# Reading an interface on dTDP-D-glucose 4,6-dehydratase

## The binder at the start

Our target is dTDP-D-glucose 4,6-dehydratase from Nocardia, an enzyme that modifies a sugar carried on a nucleotide. The sequence used here may be one domain of it.

Target sequence: MRVLVTGGAGFLGVHVVEQLLHQRKVAAVTVLDNCRHTAIPQALPASQRVTVVDGTVLDAGLVTELVTECEVVIHLAAETFVDASIADDELFVETNITGTAVLLRALRALGGRRLLHASTDEVFGEANAEPFTEATAYRPRNPYAATKAAADHLVRAYTTTHDLDATICHFSNLFGRWQYPEKLIPATVTRLLGGEPAQIYGSGQQSRTWLHVTDAAAGLLAALEHGAAGQSYLIGGDHELTTLEVVGRIAEHLDITVEDAASFVADRPGHDHRYWTDTSKARLELGWKPATTFDDGLADTVTWMSTHQGWWRQ

Against it we set a minibinder of 68 residues.

Starting design: KRKINELTREEFAEFAKKLREENGLSDDDIDELVDEYFALVTEGKKISPKNKPKFRAFRKFLKEELAQ

Predicted structure:
Amino acid sequence: MRVLVTGGAGFLGVHVVEQLLHQRKVAAVTVLDNCRHTAIPQALPASQRVTVVDGTVLDAGLVTELVTECEVVIHLAAETFVDASIADDELFVETNITGTAVLLRALRALGGRRLLHASTDEVFGEANAEPFTEATAYRPRNPYAATKAAADHLVRAYTTTHDLDATICHFSNLFGRWQYPEKLIPATVTRLLGGEPAQIYGSGQQSRTWLHVTDAAAGLLAALEHGAAGQSYLIGGDHELTTLEVVGRIAEHLDITVEDAASFVADRPGHDHRYWTDTSKARLELGWKPATTFDDGLADTVTWMSTHQGWWRQ
Amino acid sequence: KRKINELTREEFAEFAKKLREENGLSDDDIDELVDEYFALVTEGKKISPKNKPKFRAFRKFLKEELAQ
Repeated sequence: MRVLVTGGAGFLGVHVVEQLLHQRKVAAVTVLDNCRHTAIPQALPASQRVTVVDGTVLDAGLVTELVTECEVVIHLAAETFVDASIADDELFVETNITGTAVLLRALRALGGRRLLHASTDEVFGEANAEPFTEATAYRPRNPYAATKAAADHLVRAYTTTHDLDATICHFSNLFGRWQYPEKLIPATVTRLLGGEPAQIYGSGQQSRTWLHVTDAAAGLLAALEHGAAGQSYLIGGDHELTTLEVVGRIAEHLDITVEDAASFVADRPGHDHRYWTDTSKARLELGWKPATTFDDGLADTVTWMSTHQGWWRQ
Repeated sequence: KRKINELTREEFAEFAKKLREENGLSDDDIDELVDEYFALVTEGKKISPKNKPKFRAFRKFLKEELAQ
């Protein structure tokens, strides 16, 4: 089985490639990545089965060439930083929508391939008294989430209209080794190690379900093996935590009081209050559940960042 | 403006000696403080309960010294 991983040199991508190489049926993994500032090709496993192609999903000729040589496409390439999308959404529309459309046209033209498409629980907007399910209506509230929702709709339309064999995974908030410090957990660790408080939007009462990146990769691979064509699966963590609770647990690991660890700043426009997911479908249909507790995954992340300070600066 | 995590083990020990001069800490107290800090940041080992007050005082001291 030959696999193309778009965005395979990104945070989730390097862990997906590592787990693919544990499978004997995987003969080759091709990574397509534009290798911009959040790319970490140095974290990719050293293997003769891995080829890295420096390129963009916007290059239709290149994408067609790479899809010709594989049976499976795992589409991870995306712009993912919410604050950047609020400031300027042009790159997000190009990468997340247009880039997905280029890939889908190649898959339609060539046929006979399976697509796994990575999405986000942020497409659902805010959770209320009920958790998100795969049937929850899309209500994106920021430009990043809107572009991911548009990409999901394109994938679903191709499944219905063109019989594309595609499965969608909606991830909850990911964390772990190699996450760029623009995201809450690595940004907090970086600041606290430096002796500065984390900057918390608003009251810090916004809540997410947190999923360790190795469990996210395992969920994606379970969807590859057991997921049904045309279906989507929520791949989410077991434990819901507020921003302030996350910062407090990082501070506790570093023996810092919450009072010294937190500084409150103006809230983000359109800041979603709660993401909460029901992963019952993934558990029952994929045989997947998280294997890493939040506390164990956090302890590992904090220790790893302490020994790899500044890894993102080049 | 230097950050606490930019200090080498040797530099960290130098600042700990300055705190000793002001607060009467022994050489053994300094050795323990340095060892426990680096065990925390490299191995995830918690600061011992007896040293938590010393560690908190030292972090405050470092923040003041490094801000200048």

How does this binder sit? It is a small protein of three helices: a short N-terminal stretch leads into helix 1, and a loop running through K46 and I47 joins helix 2 to helix 3. Where it sits on the target is an open question, because the model gives no placement we can trust. For now, then, we can describe side chains but not their partners.

Every structure and every outcome below is computed, not measured; no experiment has checked any of them. Each mutant is compared with the best design so far.

## The N-terminal stretch, helix 2 and helix 3

Take three substitutions together: E43T at the end of helix 2, I47Y in the following loop, and R59F in helix 3. One removes a negative charge, one swaps an aliphatic side chain for an aromatic one, and one replaces a positive charge with a ring. The old contacts are unknown. What is your best estimate: does E43T + I47Y + R59F strengthen, weaken or preserve binding to the target?

Prediction: weakens, by this estimate. The starting design stays in place. The mutant has no reliable placement either, so the contacts cannot explain the drop or say which substitution matters.

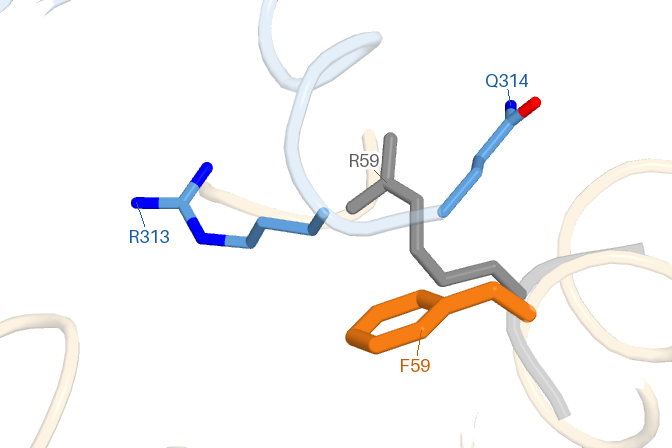
Close-up of R59F, with the old binder laid onto the new pose: the old side chain is gray, the new one orange, and target residues R313 and Q314 blue. Dashes in these pictures mark polar contacts in a single prediction; the description keeps to bonds found in a majority of the models.

Now K3R in the N-terminal stretch, with L40F and V41I in helix 2. The charge at position 3 is kept, and both helix positions stay hydrophobic, with a bulkier side chain at each. Again, no old contacts can be read. After K3R + L40F + V41I, does binding to the target go down?

Prediction: yes, it goes down. The best design so far is unchanged. These are conservative swaps, yet the model still finds no dependable pose, and the reason stays hidden.

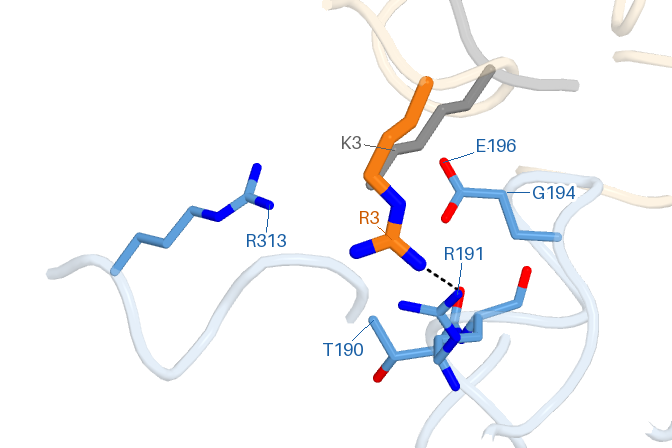
Close-up of K3R, with target residues T190, R191, G194, E196 and R313.

Next, N5S in the N-terminal stretch, T42A in helix 2 and P49S at the start of helix 3. Asparagine gives way to a smaller polar residue, threonine loses its hydroxyl, and proline, the most rigid residue, becomes flexible serine. The old partners remain unknown. What is the binding verdict on N5S + T42A + P49S?

Prediction: unfavorable, weaker binding. The mutant is set aside. With no trustworthy contacts before or after, the three effects cannot be separated.

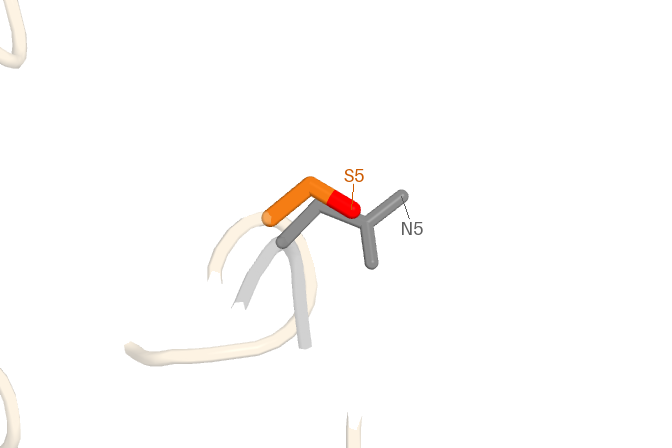
Close-up of N5S, with the old binder laid onto the new pose; no target residue is close enough to be drawn.

Suppose we change position 5 alone. N5Y replaces a compact amide with a large aromatic ring, and what N5 touches is still unclear. Does N5Y strengthen, weaken or preserve binding?

Prediction: weakens, by this estimate. This time the loss belongs to a single substitution. Tyrosine's bulk may be hard to fit here, but that is only an inference, since the mutant's pose is also uncertain.

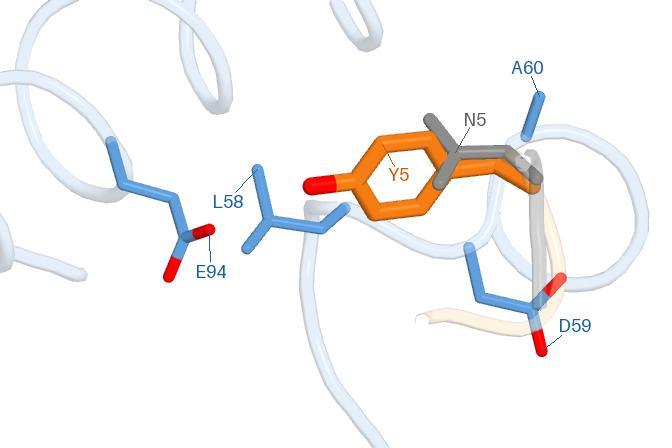
Close-up of N5Y, with the old binder laid onto the new pose and target residues L58, D59, A60 and E94.

Position 5 again, in company: N5G removes the side chain altogether, T42M lengthens a helix 2 residue and makes it greasy, and K46P puts a rigid, uncharged residue in the loop before helix 3. None of the three has a readable contact beforehand. After N5G + T42M + K46P, is binding going down?

Prediction: yes, it goes down. The starting design is still the one to beat. The model offers no firm contacts for the mutant, so the blame cannot be divided.

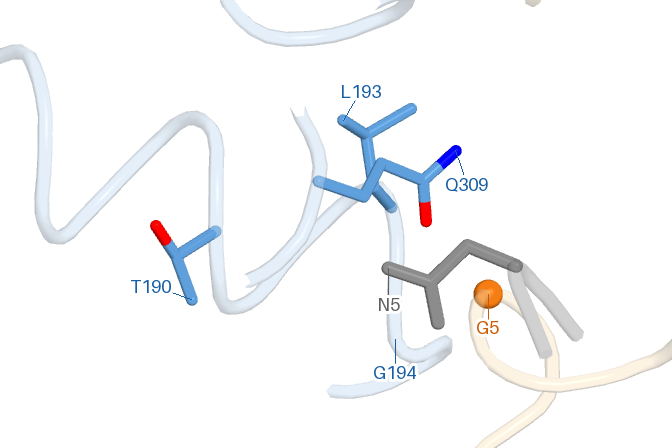
Close-up of N5G, with target residues T190, L193, G194 and Q309.

## Helix 3 and its surroundings

F55 lies in helix 3. F55Y keeps the aromatic ring and adds one hydroxyl group. The old residue's contacts are unknown, like the rest of the pose. What is the verdict on F55Y?

Prediction: favorable, stronger binding. F55Y is carried forward, and the binder now has a pose we can read. The side chain of Y55 hydrogen-bonds to the backbone of the target's L254 and rests against D255. Phenylalanine has no hydroxyl to make such a bond, which is a likely reason for the gain.

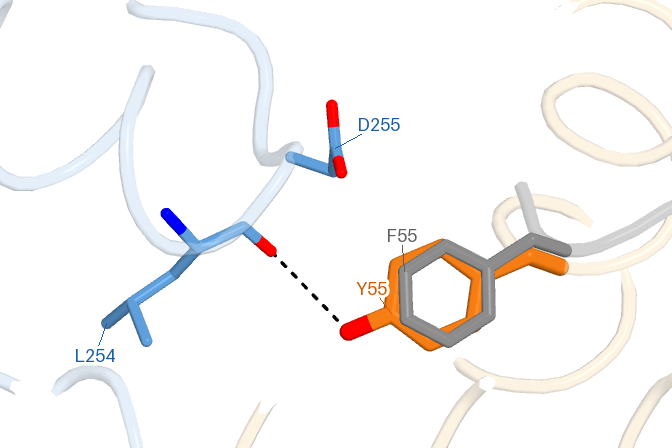
Close-up of F55Y, with target residues L254 and D255.

Further along helix 3, K63 lies against the target's G195. K63E reverses its charge. Would you say K63E strengthens, weakens or preserves binding?

Prediction: weakens, by this estimate, and by a large margin. The best design so far keeps K63. The mutant loses its dependable pose. G195 is followed by the acidic E196, so repulsion between negative charges is a plausible cause.

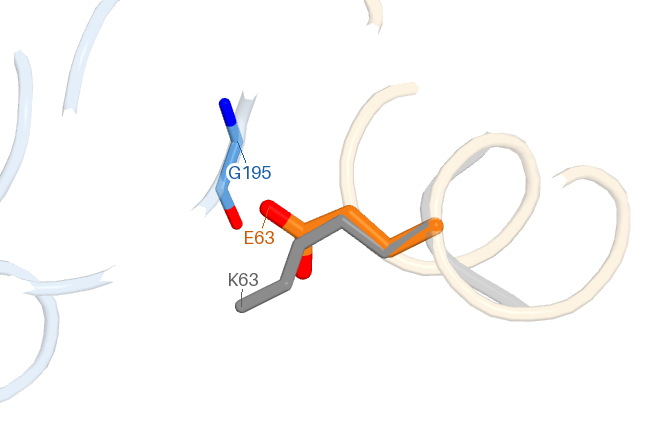
Close-up of K63E, with the variant laid onto the earlier design's pose and target residue G195.

What about a residue away from the partner? F15, in helix 1, has no lasting contact with the target. F15Y adds a hydroxyl to its ring. Does binding go down after F15Y?

Prediction: no, it stays about level. The substitution is not kept. Y15 makes no lasting contact either, which fits the small effect.

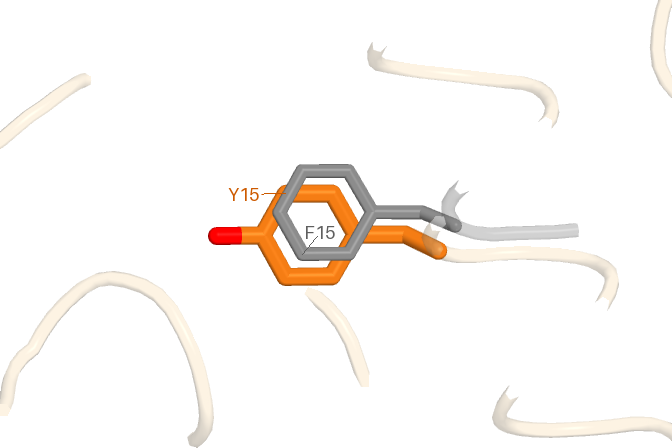
Close-up of F15Y; no target residue is close enough to be drawn.

Back to K63, still against G195. K63I removes the charge and leaves a branched, greasy side chain. What is the verdict on K63I?

Prediction: favorable, stronger binding. K63I joins F55Y in the best design so far. I63 still lies against G195, and elsewhere the binder's K3 now forms a salt bridge with the target's E196. An uncharged side chain probably suits the glycine surface better.

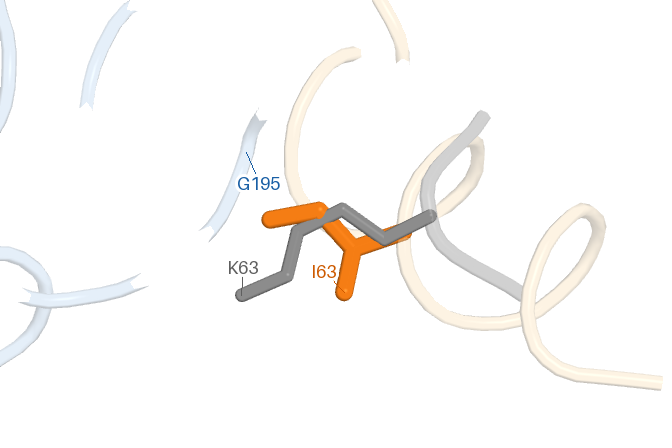
Close-up of K63I, with target residue G195.

Three substitutions surround this helix: E43Y, I47Y and Y55E. Before the change, E43 grazes the target's T303. I47 hydrogen-bonds through its backbone to D255 and leans on that residue, as does Y55. Does E43Y + I47Y + Y55E strengthen, weaken or preserve binding?

Prediction: weakens, by this estimate, and severely. The best design so far stands. No reliable pose survives. Glutamate at position 55 would bring a negative charge towards the acidic D255, a possible contributor, but the trio does not isolate it.

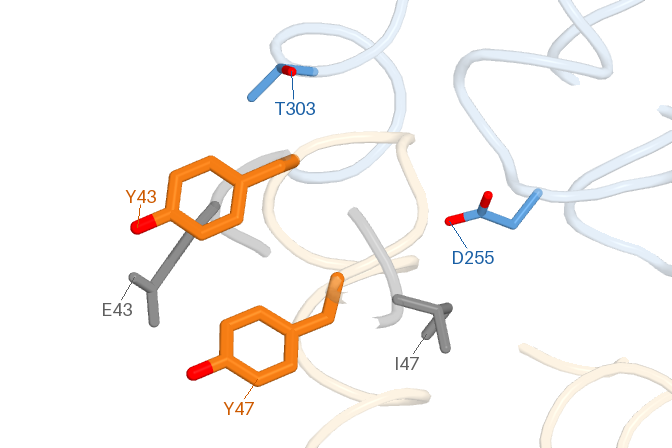
Close-up of E43Y and I47Y, with the variant laid onto the earlier design's pose and target residues D255 and T303.

## The N-terminal stretch and the loop before helix 3

Now N5Q, G44D and K46R. N5 sits against the target's L193 and Q309 and hydrogen-bonds to Q309. G44 only skims T303. The side chain of K46 hydrogen-bonds to the backbone of E252. After N5Q + G44D + K46R, does binding go down?

Prediction: yes, it goes down, and a long way. Nothing is carried forward. The confident pose disappears, and the model cannot say which substitution is responsible.

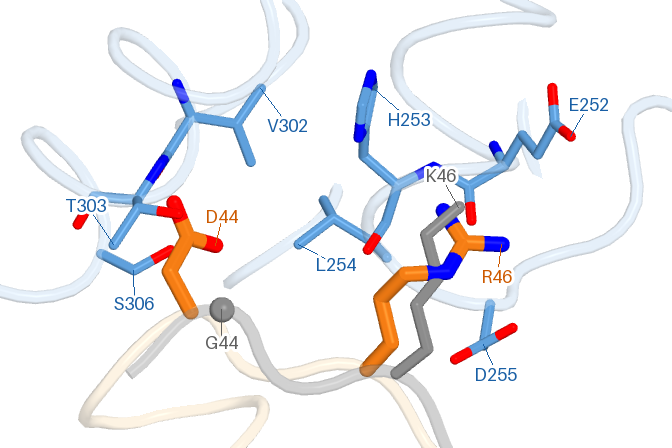
Close-up of K46R and G44D, with the variant laid onto the earlier design's pose and target residues E252, H253, L254, D255, V302, T303 and S306.

K46 can also be changed alone. It still holds the backbone of E252 through its side chain, and K46L offers a greasy side chain of moderate size instead. What is the verdict on K46L?

Prediction: unfavorable, weaker binding. K46 stays. L46 nestles against the target's H253 and D255, but the bond to E252 is gone. Leucine's side chain cannot hydrogen-bond, so the new contacts probably do not repay the loss.

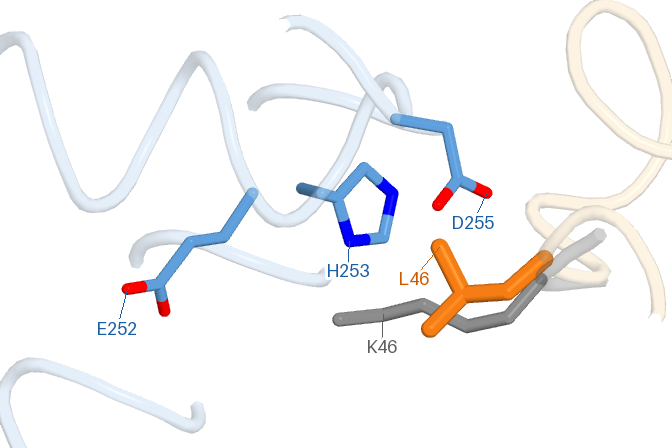
Close-up of K46L, with target residues E252, H253 and D255.

I4 pairs backbone to backbone with the target's G194 and rests on G195. I4V trims the side chain slightly. Does I4V strengthen, weaken or preserve binding?

Prediction: preserves it, more or less, by this estimate. I4 remains in the best design so far. V4 keeps the backbone pairing and touches both G194 and G195, while V41 gains a backbone hydrogen bond to S306. The two side chains are similar in size and greasiness, which likely explains the small difference.

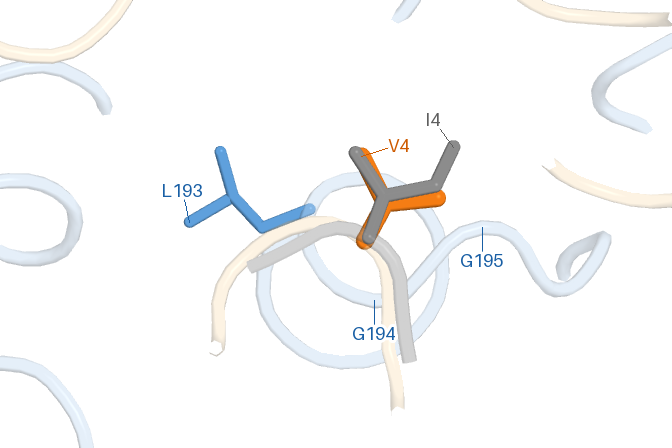
Close-up of I4V, with target residues L193, G194 and G195.

Consider K3H, V41H and K52Y together. K3 rests on G194 and forms a salt bridge with E196, V41 lightly meets L193, S306 and T307, and K52 forms a salt bridge with D255. After K3H + V41H + K52Y, is binding going down?

Prediction: yes, it goes down, and heavily. The mutant is dropped, and its pose is no longer dependable. Replacing two lysines that face acidic residues may well cost favorable charge pairing, though the separate shares are unknown.

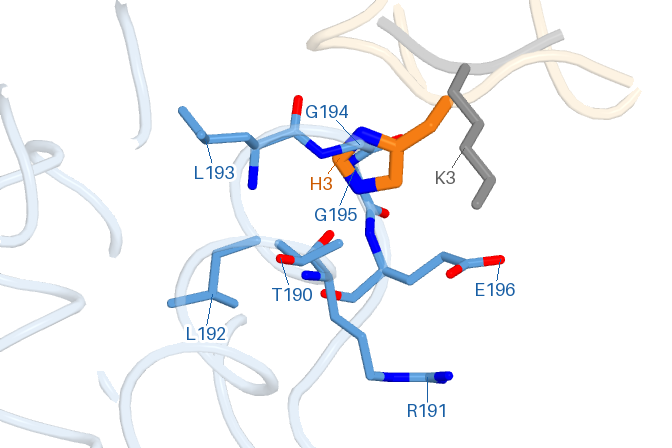
Close-up of K3H, with the variant laid onto the earlier design's pose and target residues T190, R191, L192, L193, G194, G195 and E196.

N5 returns alone, still touching L193 and Q309 and bonded to the latter. N5D is nearly the same size but brings a negative charge. What is the verdict on N5D?

Prediction: unfavorable, weaker binding. N5 is retained. D5 pairs backbone to backbone with L193 and stays against it, but contact with Q309 is lost. That loss probably outweighs what remains.

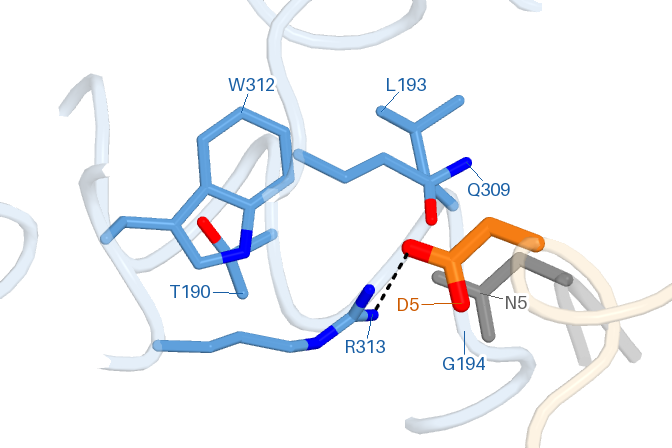
Close-up of N5D, with target residues T190, L193, G194, Q309, W312 and R313.

One more trio: I4L, Y37A and K46R. I4 pairs with G194 and rests on G195, Y37 in helix 2 has no lasting target contact, and K46 holds the backbone of E252. Does I4L + Y37A + K46R strengthen, weaken or preserve binding?

Prediction: strengthens, by this estimate, and by a wide margin. All three are carried forward. L4 keeps the backbone pairing and reaches both G194 and G195. A37 still touches nothing lasting, and R46 only brushes E252, H253 and D255. Elsewhere, L40 and K52 settle against D255, and V41's backbone hydrogen-bonds to Q309. The new contacts fit a better interface, but credit cannot be split among the three.

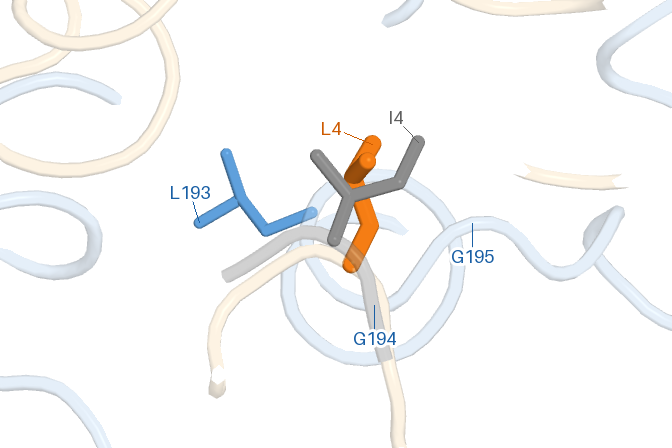
Close-up of I4L, with target residues L193, G194 and G195.

## What this target wants from a binder

The overall best design is this last one, carrying F55Y, K63I, I4L, Y37A and K46R. It is predicted to bind far better than the start, with a confident interface.

Final design: KRKLNELTREEFAEFAKKLREENGLSDDDIDELVDEAFALVTEGKRISPKNKPKYRAFRKFLIEELAQ

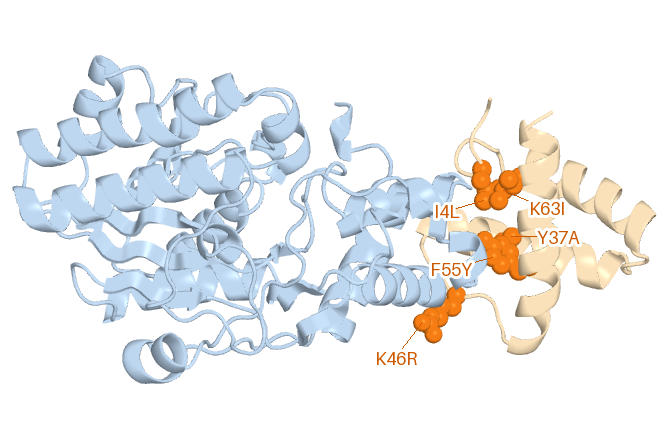
The whole final complex, with the target pale blue, the binder pale orange, and the side chains that differ from the start shown as orange spheres.

What do the predictions favor? Along the target's L193 to G195, they favor an N-terminal stretch that pairs through its backbone. Position 4 wants a medium-sized greasy residue: isoleucine and valine come out alike, and leucine sits in the final design. Position 5 wants asparagine, which reaches Q309; tyrosine and aspartate each weaken binding alone, and serine, glycine and glutamine appear only in weaker groups.

Position 63, against G195, gives the clearest lesson, because each change is made singly: isoleucine beats lysine, and glutamate is far worse.

Around D255, the predictions favor tyrosine at 55, isoleucine at 47 and lysine at 52, whose positive charge pairs with the aspartate. Tyrosine beats phenylalanine at 55 in a direct comparison, although its bond to L254 is absent from the final model. Avoiding glutamate at 55 is sensible but not proven separately, and the same doubt covers tyrosine at 47 or 52.

Position 46 is less settled. Leucine alone is worse than lysine, while arginine appears in both a much weaker trio and the final design, so its value may depend on its companions.

R59 hydrogen-bonds to the backbone of L192 and also touches I256, so a long, positively charged side chain looks worth keeping there; phenylalanine has been tried only in a weaker group. L40 and V41 support the interface from helix 2, and their replacements, too, are tested only in groups. Away from the contacts, as at position 15, a small change is expected to matter little.